# Side-chain changes in a minibinder against a DUF1488 protein

The binder covered a mixed surface on a DUF1488 domain-containing protein from an unclassified Methylobacterium. Acidic side chains lay beside hydrophobic ones, and the site extended across helices to the end of the target chain. The 80-residue minibinder met it with an N-terminal loop and two helices.

Target sequence: MVRINGGKQAMPLDRSQCGTPRVERGGTYLRWVMRDGDDAVTCRILADTLRELFDGPDADAVDLFLGNQSEVEQAAQERYAAMGAPDGVVELEHIDFI

Starting binder: QSLANMSLSELQRLLQELIQRWERVMNELEEEEQESQEEEEEEEEEESESRRRRLRRKLRRIRKLYRKIMERLRRYRRRA

The predicted pose of the binder on its target:
Amino acid sequence: MVRINGGKQAMPLDRSQCGTPRVERGGTYLRWVMRDGDDAVTCRILADTLRELFDGPDADAVDLFLGNQSEVEQAAQERYAAMGAPDGVVELEHIDFI
Amino acid sequence: QSLANMSLSELQRLLQELIQRWERVMNELEEEEQESQEEEEEEEEEESESRRRRLRRKLRRIRKLYRKIMERLRRYRRRA
């Protein structure tokens, strides 16, 4: 048993293999990859959602992600643990950060 | 979906989700604080503090998002 310390089960998504985040659709979405064991899981969030969450209305989405990476990846881990990736994508929304 | 692009009904649904989440986080924080008072091990107390800090961050974010939603809802009221 690797995760016997309370609050932490074996988290499905692993930060150690997060690829470089990329913007999509002309900067509308930010996309990055996390891993569940050997499985690559795509994660995505609207750039405008990042700007609203982290108070950077004119900020670059990649910069916002990198500056808040631990919190964003934690939200992805939690959503994945709760809902999986039904369409192959973990899509984050405002609710996932609260 | 960006808050700027949400309809009135979408904002109202998000607001209801915030209220429910706020209540759950408050309950979890109260439970964690009660359990922390009974813990004597340093390792367990540090983990409990970490969980409490995370819950408090969630509350701060809920408050910030609530303010942004209410600002948007006020704009709809002025139009109506």

All structures and outcomes here were computed, and none was measured in a laboratory. Each variant was compared with the incumbent, the best design up to that point. Below, binder residues are identified by position, while names such as E52 always belong to the target.

## The N-terminal loop and the two helices

The first variant changed L to I at position 3 and A to K at position 4. The leucine had rested against E52 and H94, with its backbone hydrogen-bonded to E52, which the alanine only grazed. With these changes, predicted binding rose sharply, and both were carried forward. The isoleucine kept the leucine's contacts, while the lysine formed a salt bridge with D48 and a backbone hydrogen bond to E52. Position 65 also gained contact with L53. Pairing a positive charge with this acidic patch plausibly helped, although neither change was tested alone.

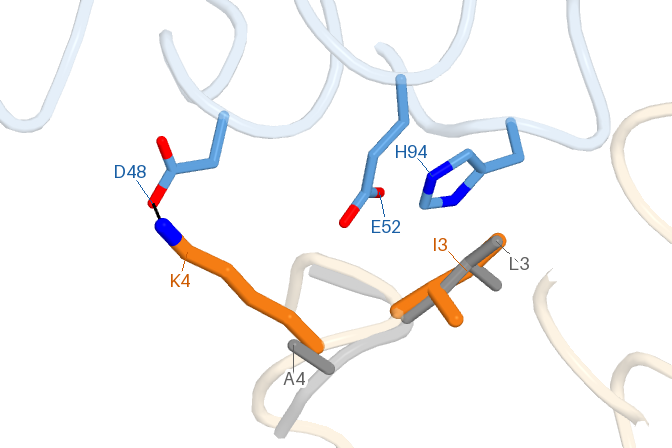
L to I at position 3 and A to K at position 4 beside D48, E52 and H94, with old side chains gray, new ones orange and target residues blue. The close-ups each come from a single predicted structure, whose polar contacts are dashed; only those that persist from model to model count as bonds in the text.

Next came R to Y at position 61 and L to H at position 65, both in the second helix. The arginine had made a salt bridge with E71, bonded to the F97 backbone and lain against F97 and I98; the leucine had touched L53 and H94. Afterward the binder showed a large loss in predicted affinity. It could no longer be placed reliably, perhaps because a charge pair and a hydrophobic contact had been disturbed together.

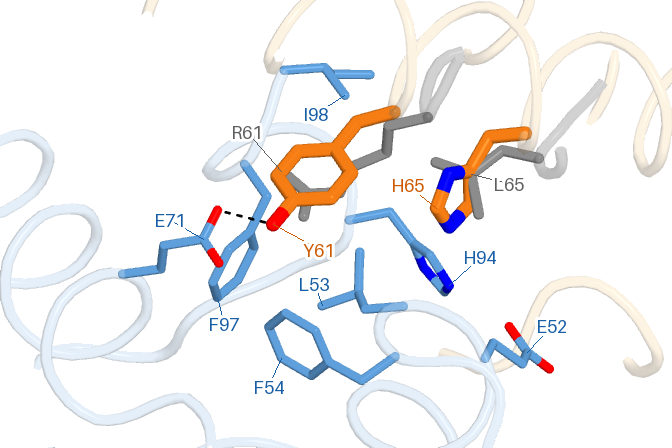
R to Y at position 61 and L to H at position 65, near L53, E71, H94 and F97.

Another variant combined I to H at position 3, which contacted E52 and H94, with R to I at position 21, which touched I98 and bonded to the backbones of I95 and I98. The prediction was a much worse binder, with no dependable binding arrangement. Isoleucine cannot make the arginine's side-chain hydrogen bonds, but the histidine may have been equally responsible.

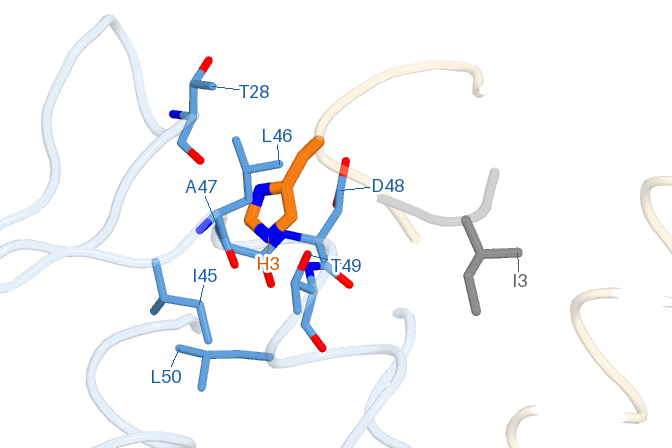
I to H at position 3, overlaid on the earlier design's pose, near L46, D48 and T49.

M to I at position 6 was paired with K to A at position 64. The methionine had brushed H94, and the lysine had formed a salt bridge with D55. The model suggested that this variant bound far less strongly. Neither new residue held a contact, the loop no longer nestled against D48, and position 61 lost its bond to F97. Alanine was presumably too short to reach D55.

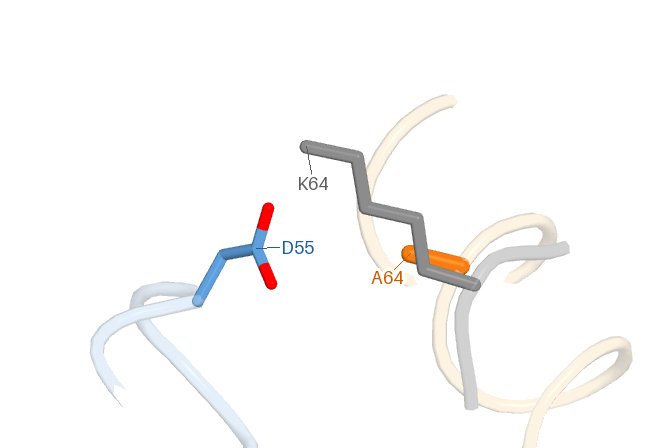
K to A at position 64, beside D55.

I to L at position 3, against E52 and H94, came with E to L at position 17, which had scarcely reached I95. When both were applied, predicted binding went down. Position 3 kept its partners and the leucine at position 17 settled against I95, while position 65 lost L53. These contacts offered no clear explanation.

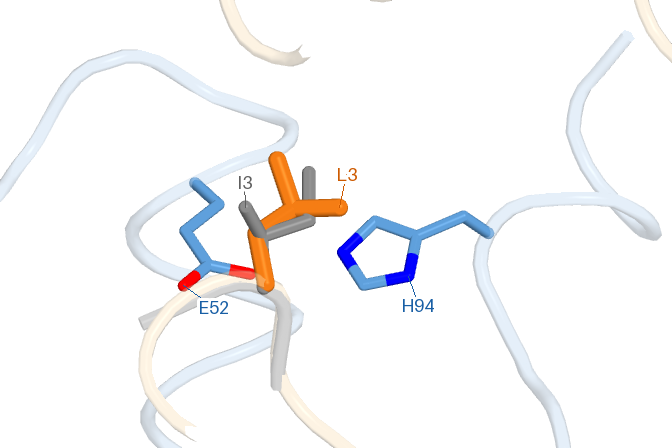
I to L at position 3, beside E52 and H94.

The following variant changed Q to E at position 1, which skimmed L46, T49 and H94, and L to A at position 65, which lay against L53 and H94. Modelled affinity fell far below the incumbent's. The glutamate grazed only L46, the alanine had no lasting contact, and positions 3 and 61 each lost part of their hold. Shortening the leucine probably left a gap in the interface.

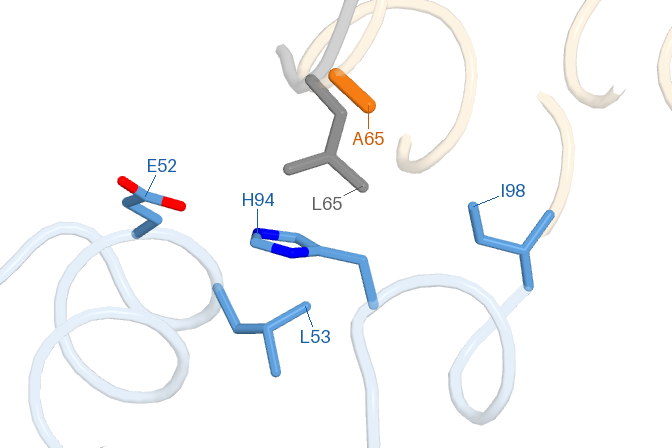
L to A at position 65, near L53 and H94.

I to L at position 3, beside E52 and H94, was tried again, now with E to Q at position 17, at the edge of I95. The computed result was a worse binder. The glutamine rested on I95, position 3 kept its contacts, and position 65 again lost L53. Since two weaker variants shared this leucine, isoleucine seemed to suit the loop better, possibly through its branching near the backbone.

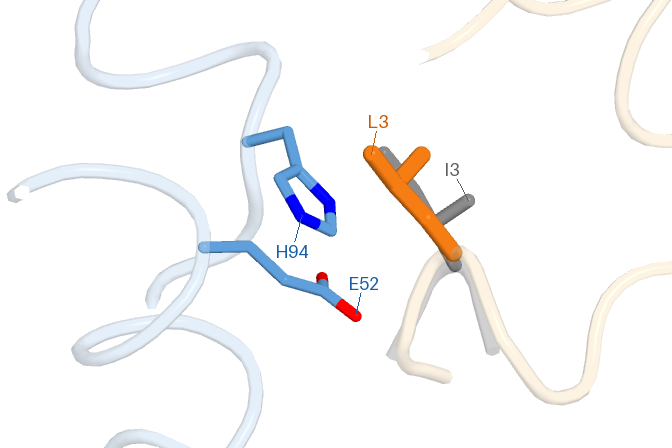
I to L at position 3, with E52 and H94.

## The hydrophobic surface around H94 and I98

L to K at position 14, which lightly touched H94, accompanied I to L at position 62, which lay against I98. This variant was predicted to bind much less strongly, and its placement became uncertain. A charge in place of leucine may have disturbed local packing, though the altered shape at position 62 could also have mattered.

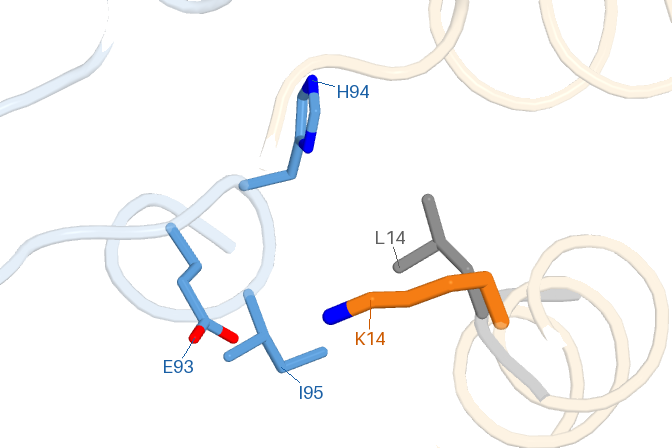
L to K at position 14, overlaid on the earlier design's pose, near E93, H94 and I95.

Two isoleucines were then replaced: I to V at position 3, against E52 and H94, and I to E at position 62, against I98. With both in place, predicted binding dropped steeply, and no trustworthy pose emerged. A carboxylate is a poor partner for the hydrocarbon side chain of I98, although the valine's share remained unknown.

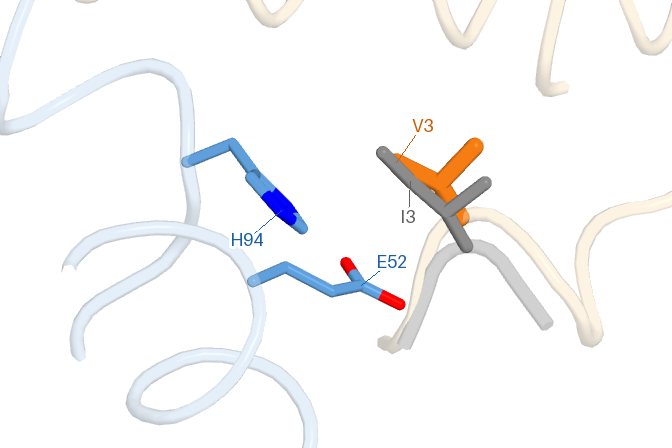
I to V at position 3, beside E52 and H94.

L to A at position 14, at the margin of H94, was combined with L to I at position 65, against L53 and H94. The binder suffered a large loss in expected affinity. The alanine fell out of contact, the isoleucine touched H94 and I98 but not L53, and position 18 lost I98. Shape may therefore have mattered here as well as hydrophobicity.

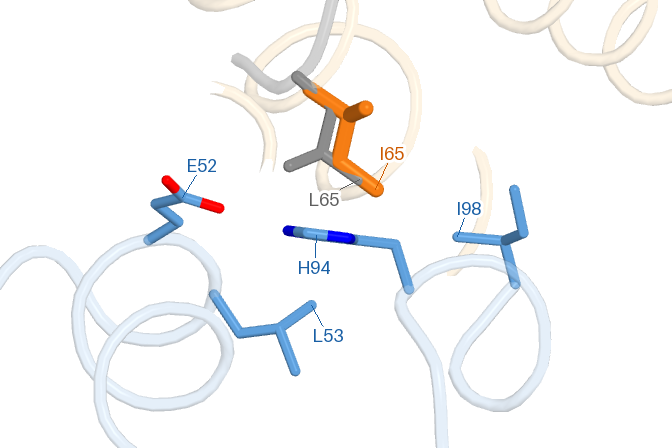
L to I at position 65, among L53, H94 and I98.

## The second helix along L53, D55 and E71

The next changes were M to V at position 6, which grazed H94, and R to H at position 61, which engaged E71, F97 and I98. The model indicated a weaker binder. The histidine lay against L53, F54 and F97 and hydrogen-bonded to E71 without a salt bridge. The valine held no contact, and the loop's packing against D48 and H94 loosened. New hydrogen bonds from positions 2 and 64 apparently did not compensate.

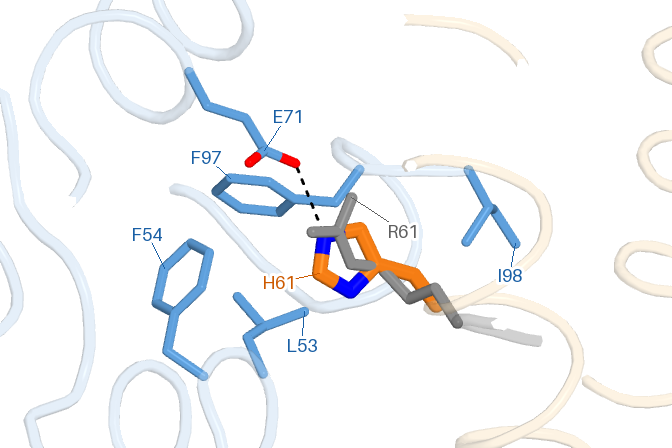
R to H at position 61, among L53, F54, E71 and F97.

E to Q at position 17, bordering I95, returned alongside K to R at position 64, the salt-bridge partner of D55. This variant was predicted to bind more strongly and became the incumbent. The glutamine met I95, while the arginine lay along D55 and donated a hydrogen bond to the L53 backbone, which may have outweighed the lost salt bridge. Position 65 lost L53 here too, so that loss alone could not explain the earlier declines. The recurrence of the glutamine also strengthened the case against leucine at position 3.

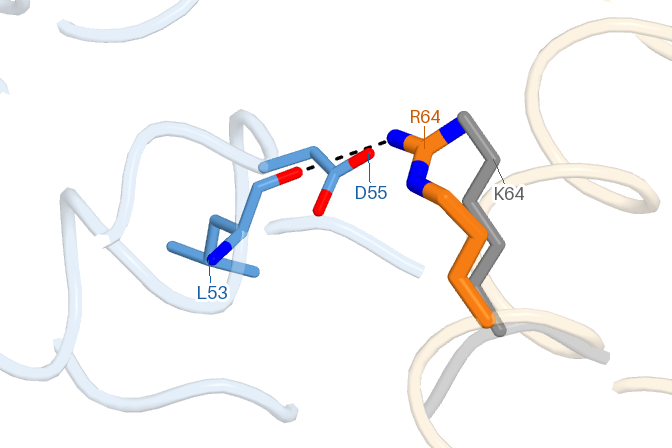
K to R at position 64, beside L53 and D55.

Q to M at position 1, which skimmed L46, T49 and H94, was tested with L to M at position 65, which now rested on H94. Under these changes, computed binding fell markedly. Position 1 kept its faint contacts, position 65 added I98, and position 14 lost H94. The flexible methionine may have fitted less snugly, but the contacts did not account for so large a fall.

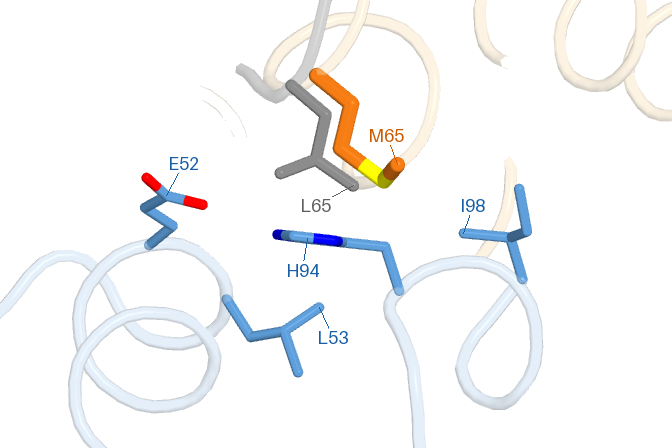
L to M at position 65, near H94 and I98.

Q to N at position 1, again near L46, T49 and H94, came with R to D at position 21, which touched I98 and bonded to its backbone. Predicted affinity ended well below the incumbent's. The asparagine behaved like the glutamine. The aspartate still touched I98 but lost the hydrogen bond, and position 68 lost its salt bridge to D55. An acid probably sat poorly by the end of the target chain, where arginine had supplied a donor.

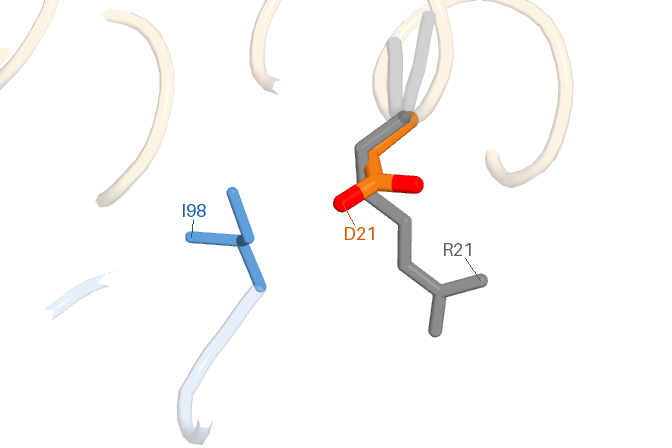
R to D at position 21, beside I98.

Two aromatic residues entered together: N to W at position 5, which brushed D48, and L to F at position 65, against H94. The forecast was a far poorer binder, without a settled position on the target. Either ring might have been too bulky for its site.

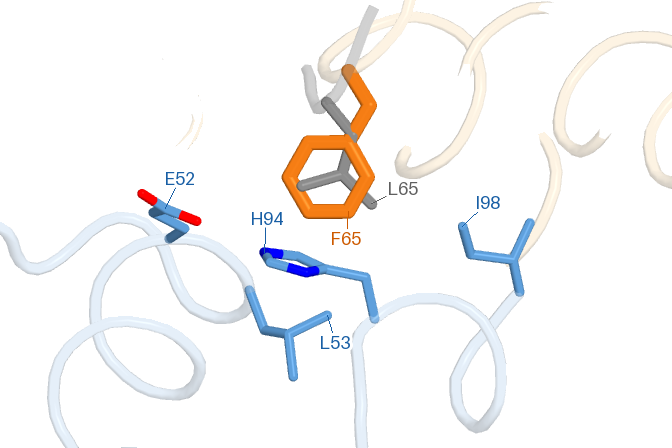
L to F at position 65, near E52, L53 and H94.

R to K at position 61, which held E71, F97 and I98, was paired with R to F at position 64, which contacted L53 and D55. By the model's estimate, this variant bound less strongly. The lysine kept the salt bridge and packing but bonded to the backbone of L53 instead of F97. The phenylalanine lay against D55 with no hydrogen bond, probably a poor match for this polar spot. Position 65 regained L53, and position 14 lost H94.

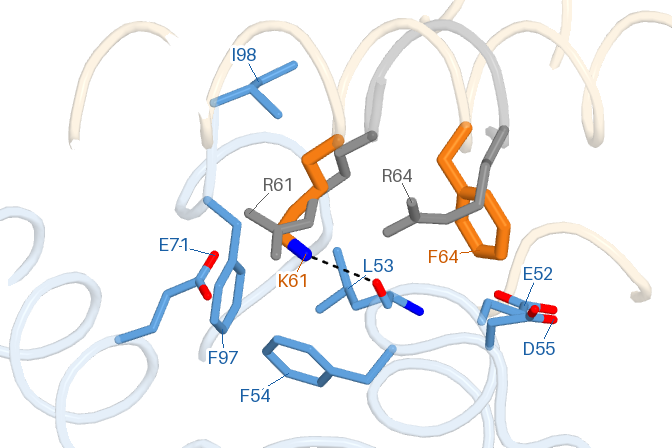
R to K at position 61 and R to F at position 64, near L53, D55, E71 and F97.

## Positions 61 to 68 and the surface near E52

R to E at position 24, which had no persistent target contact, accompanied K to M at position 68, which lay against E52 and formed a salt bridge with D55. With this pair, predicted binding went up, and the variant became the incumbent. The glutamate stayed clear of the target, and the methionine kept E52 without the salt bridge. Position 61 gained a bond to the L53 backbone, and position 65 reached E52. The helix may have seated more closely, though either change could have been the cause.

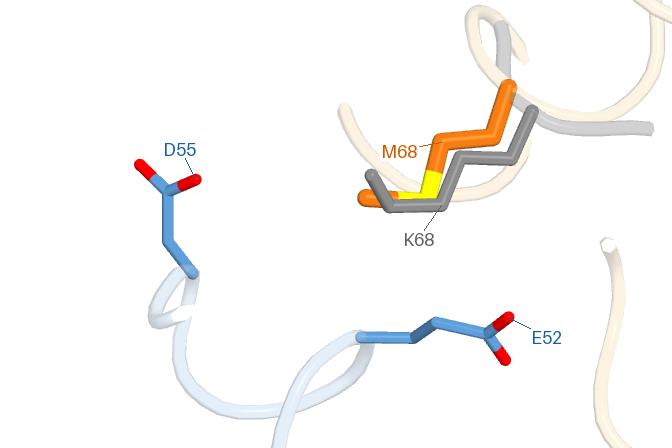
K to M at position 68, beside E52 and D55.

K to Q at position 4, the partner of D48 and E52, was combined with R to F at position 61, which engaged L53, E71, F97 and I98. Modelled affinity stayed about level, and the incumbent was retained. The glutamine kept only its backbone bond to E52, while the ring settled among L53, F54, E71 and F97. Positions 57, 58 and 65 gained packing contacts, although position 14 lost H94 and position 65 lost E52. Hydrophobic contact may have offset the missing salt bridges.

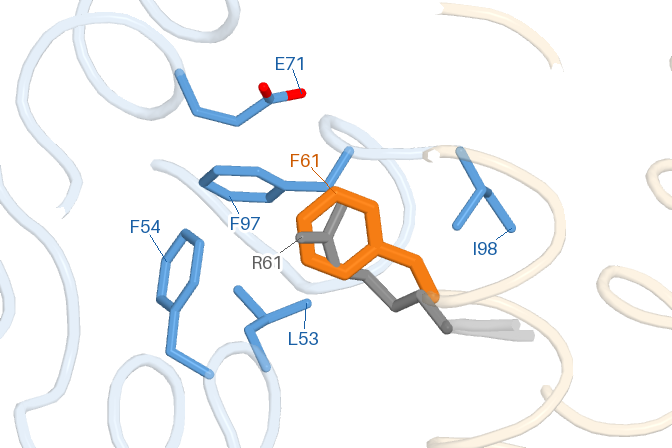
R to F at position 61, among L53, F54, E71 and F97.

L to Y at position 65, against E52 and H94, was tried with M to E at position 68, against E52. The prediction was a much weaker binder. The tyrosine touched and hydrogen-bonded to H94, but position 14 lost that residue, and the glutamate brought a negative charge close to E52. Repulsion and added bulk plausibly outweighed new contacts from positions 58 and 64.

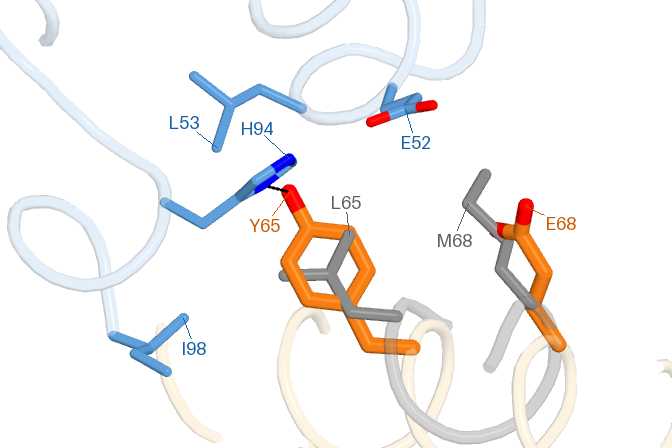
L to Y at position 65 and M to E at position 68, near E52 and H94.

## What the surface asked of a binder

The best design carried I at position 3, K at 4, Q at 17, E at 24, R at 64 and M at 68. It was predicted to bind far better than the starting binder, with a confidently modelled interface.

Final binder: QSIKNMSLSELQRLLQQLIQRWEEVMNELEEEEQESQEEEEEEEEEESESRRRRLRRKLRRIRRLYRMIMERLRRYRRRA

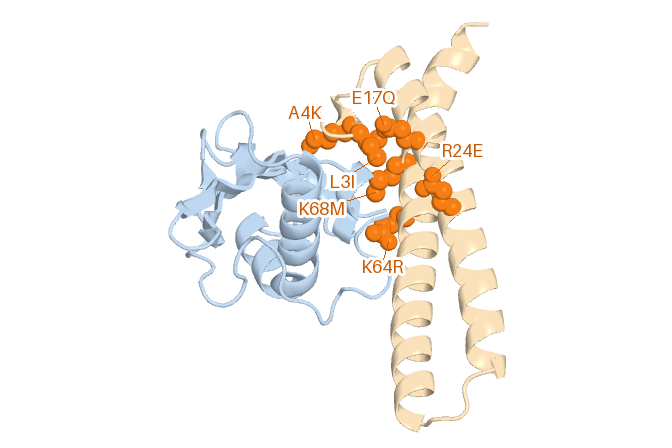
The final complex, with the target pale blue, the binder pale orange and side chains that differ from the start as orange spheres.

Because changes came in pairs, preferences at single positions remained inferences. The predictions favored a loop with isoleucine at position 3 against E52 and H94, and lysine at position 4 beside D48. Around H94 and I98 they favored aliphatic side chains: leucine at positions 14, 18 and 65, and isoleucine at 62. Every variant that replaced position 65 fared much worse, whether the substitute was smaller, similar in size or aromatic.

Arginine was favored at positions 21, 61 and 64, where it could combine packing with hydrogen bonds to the target backbone and, at 61, a salt bridge to E71. Phenylalanine also appeared tolerable at 61. Glutamine at position 17 and methionine at 68 suited the surfaces of I95 and E52, so not every target acid needed a positive partner. The predictions argued against acids facing I98 or E52, a charge at position 14, and trimming positions 14, 64 or 65 to alanine.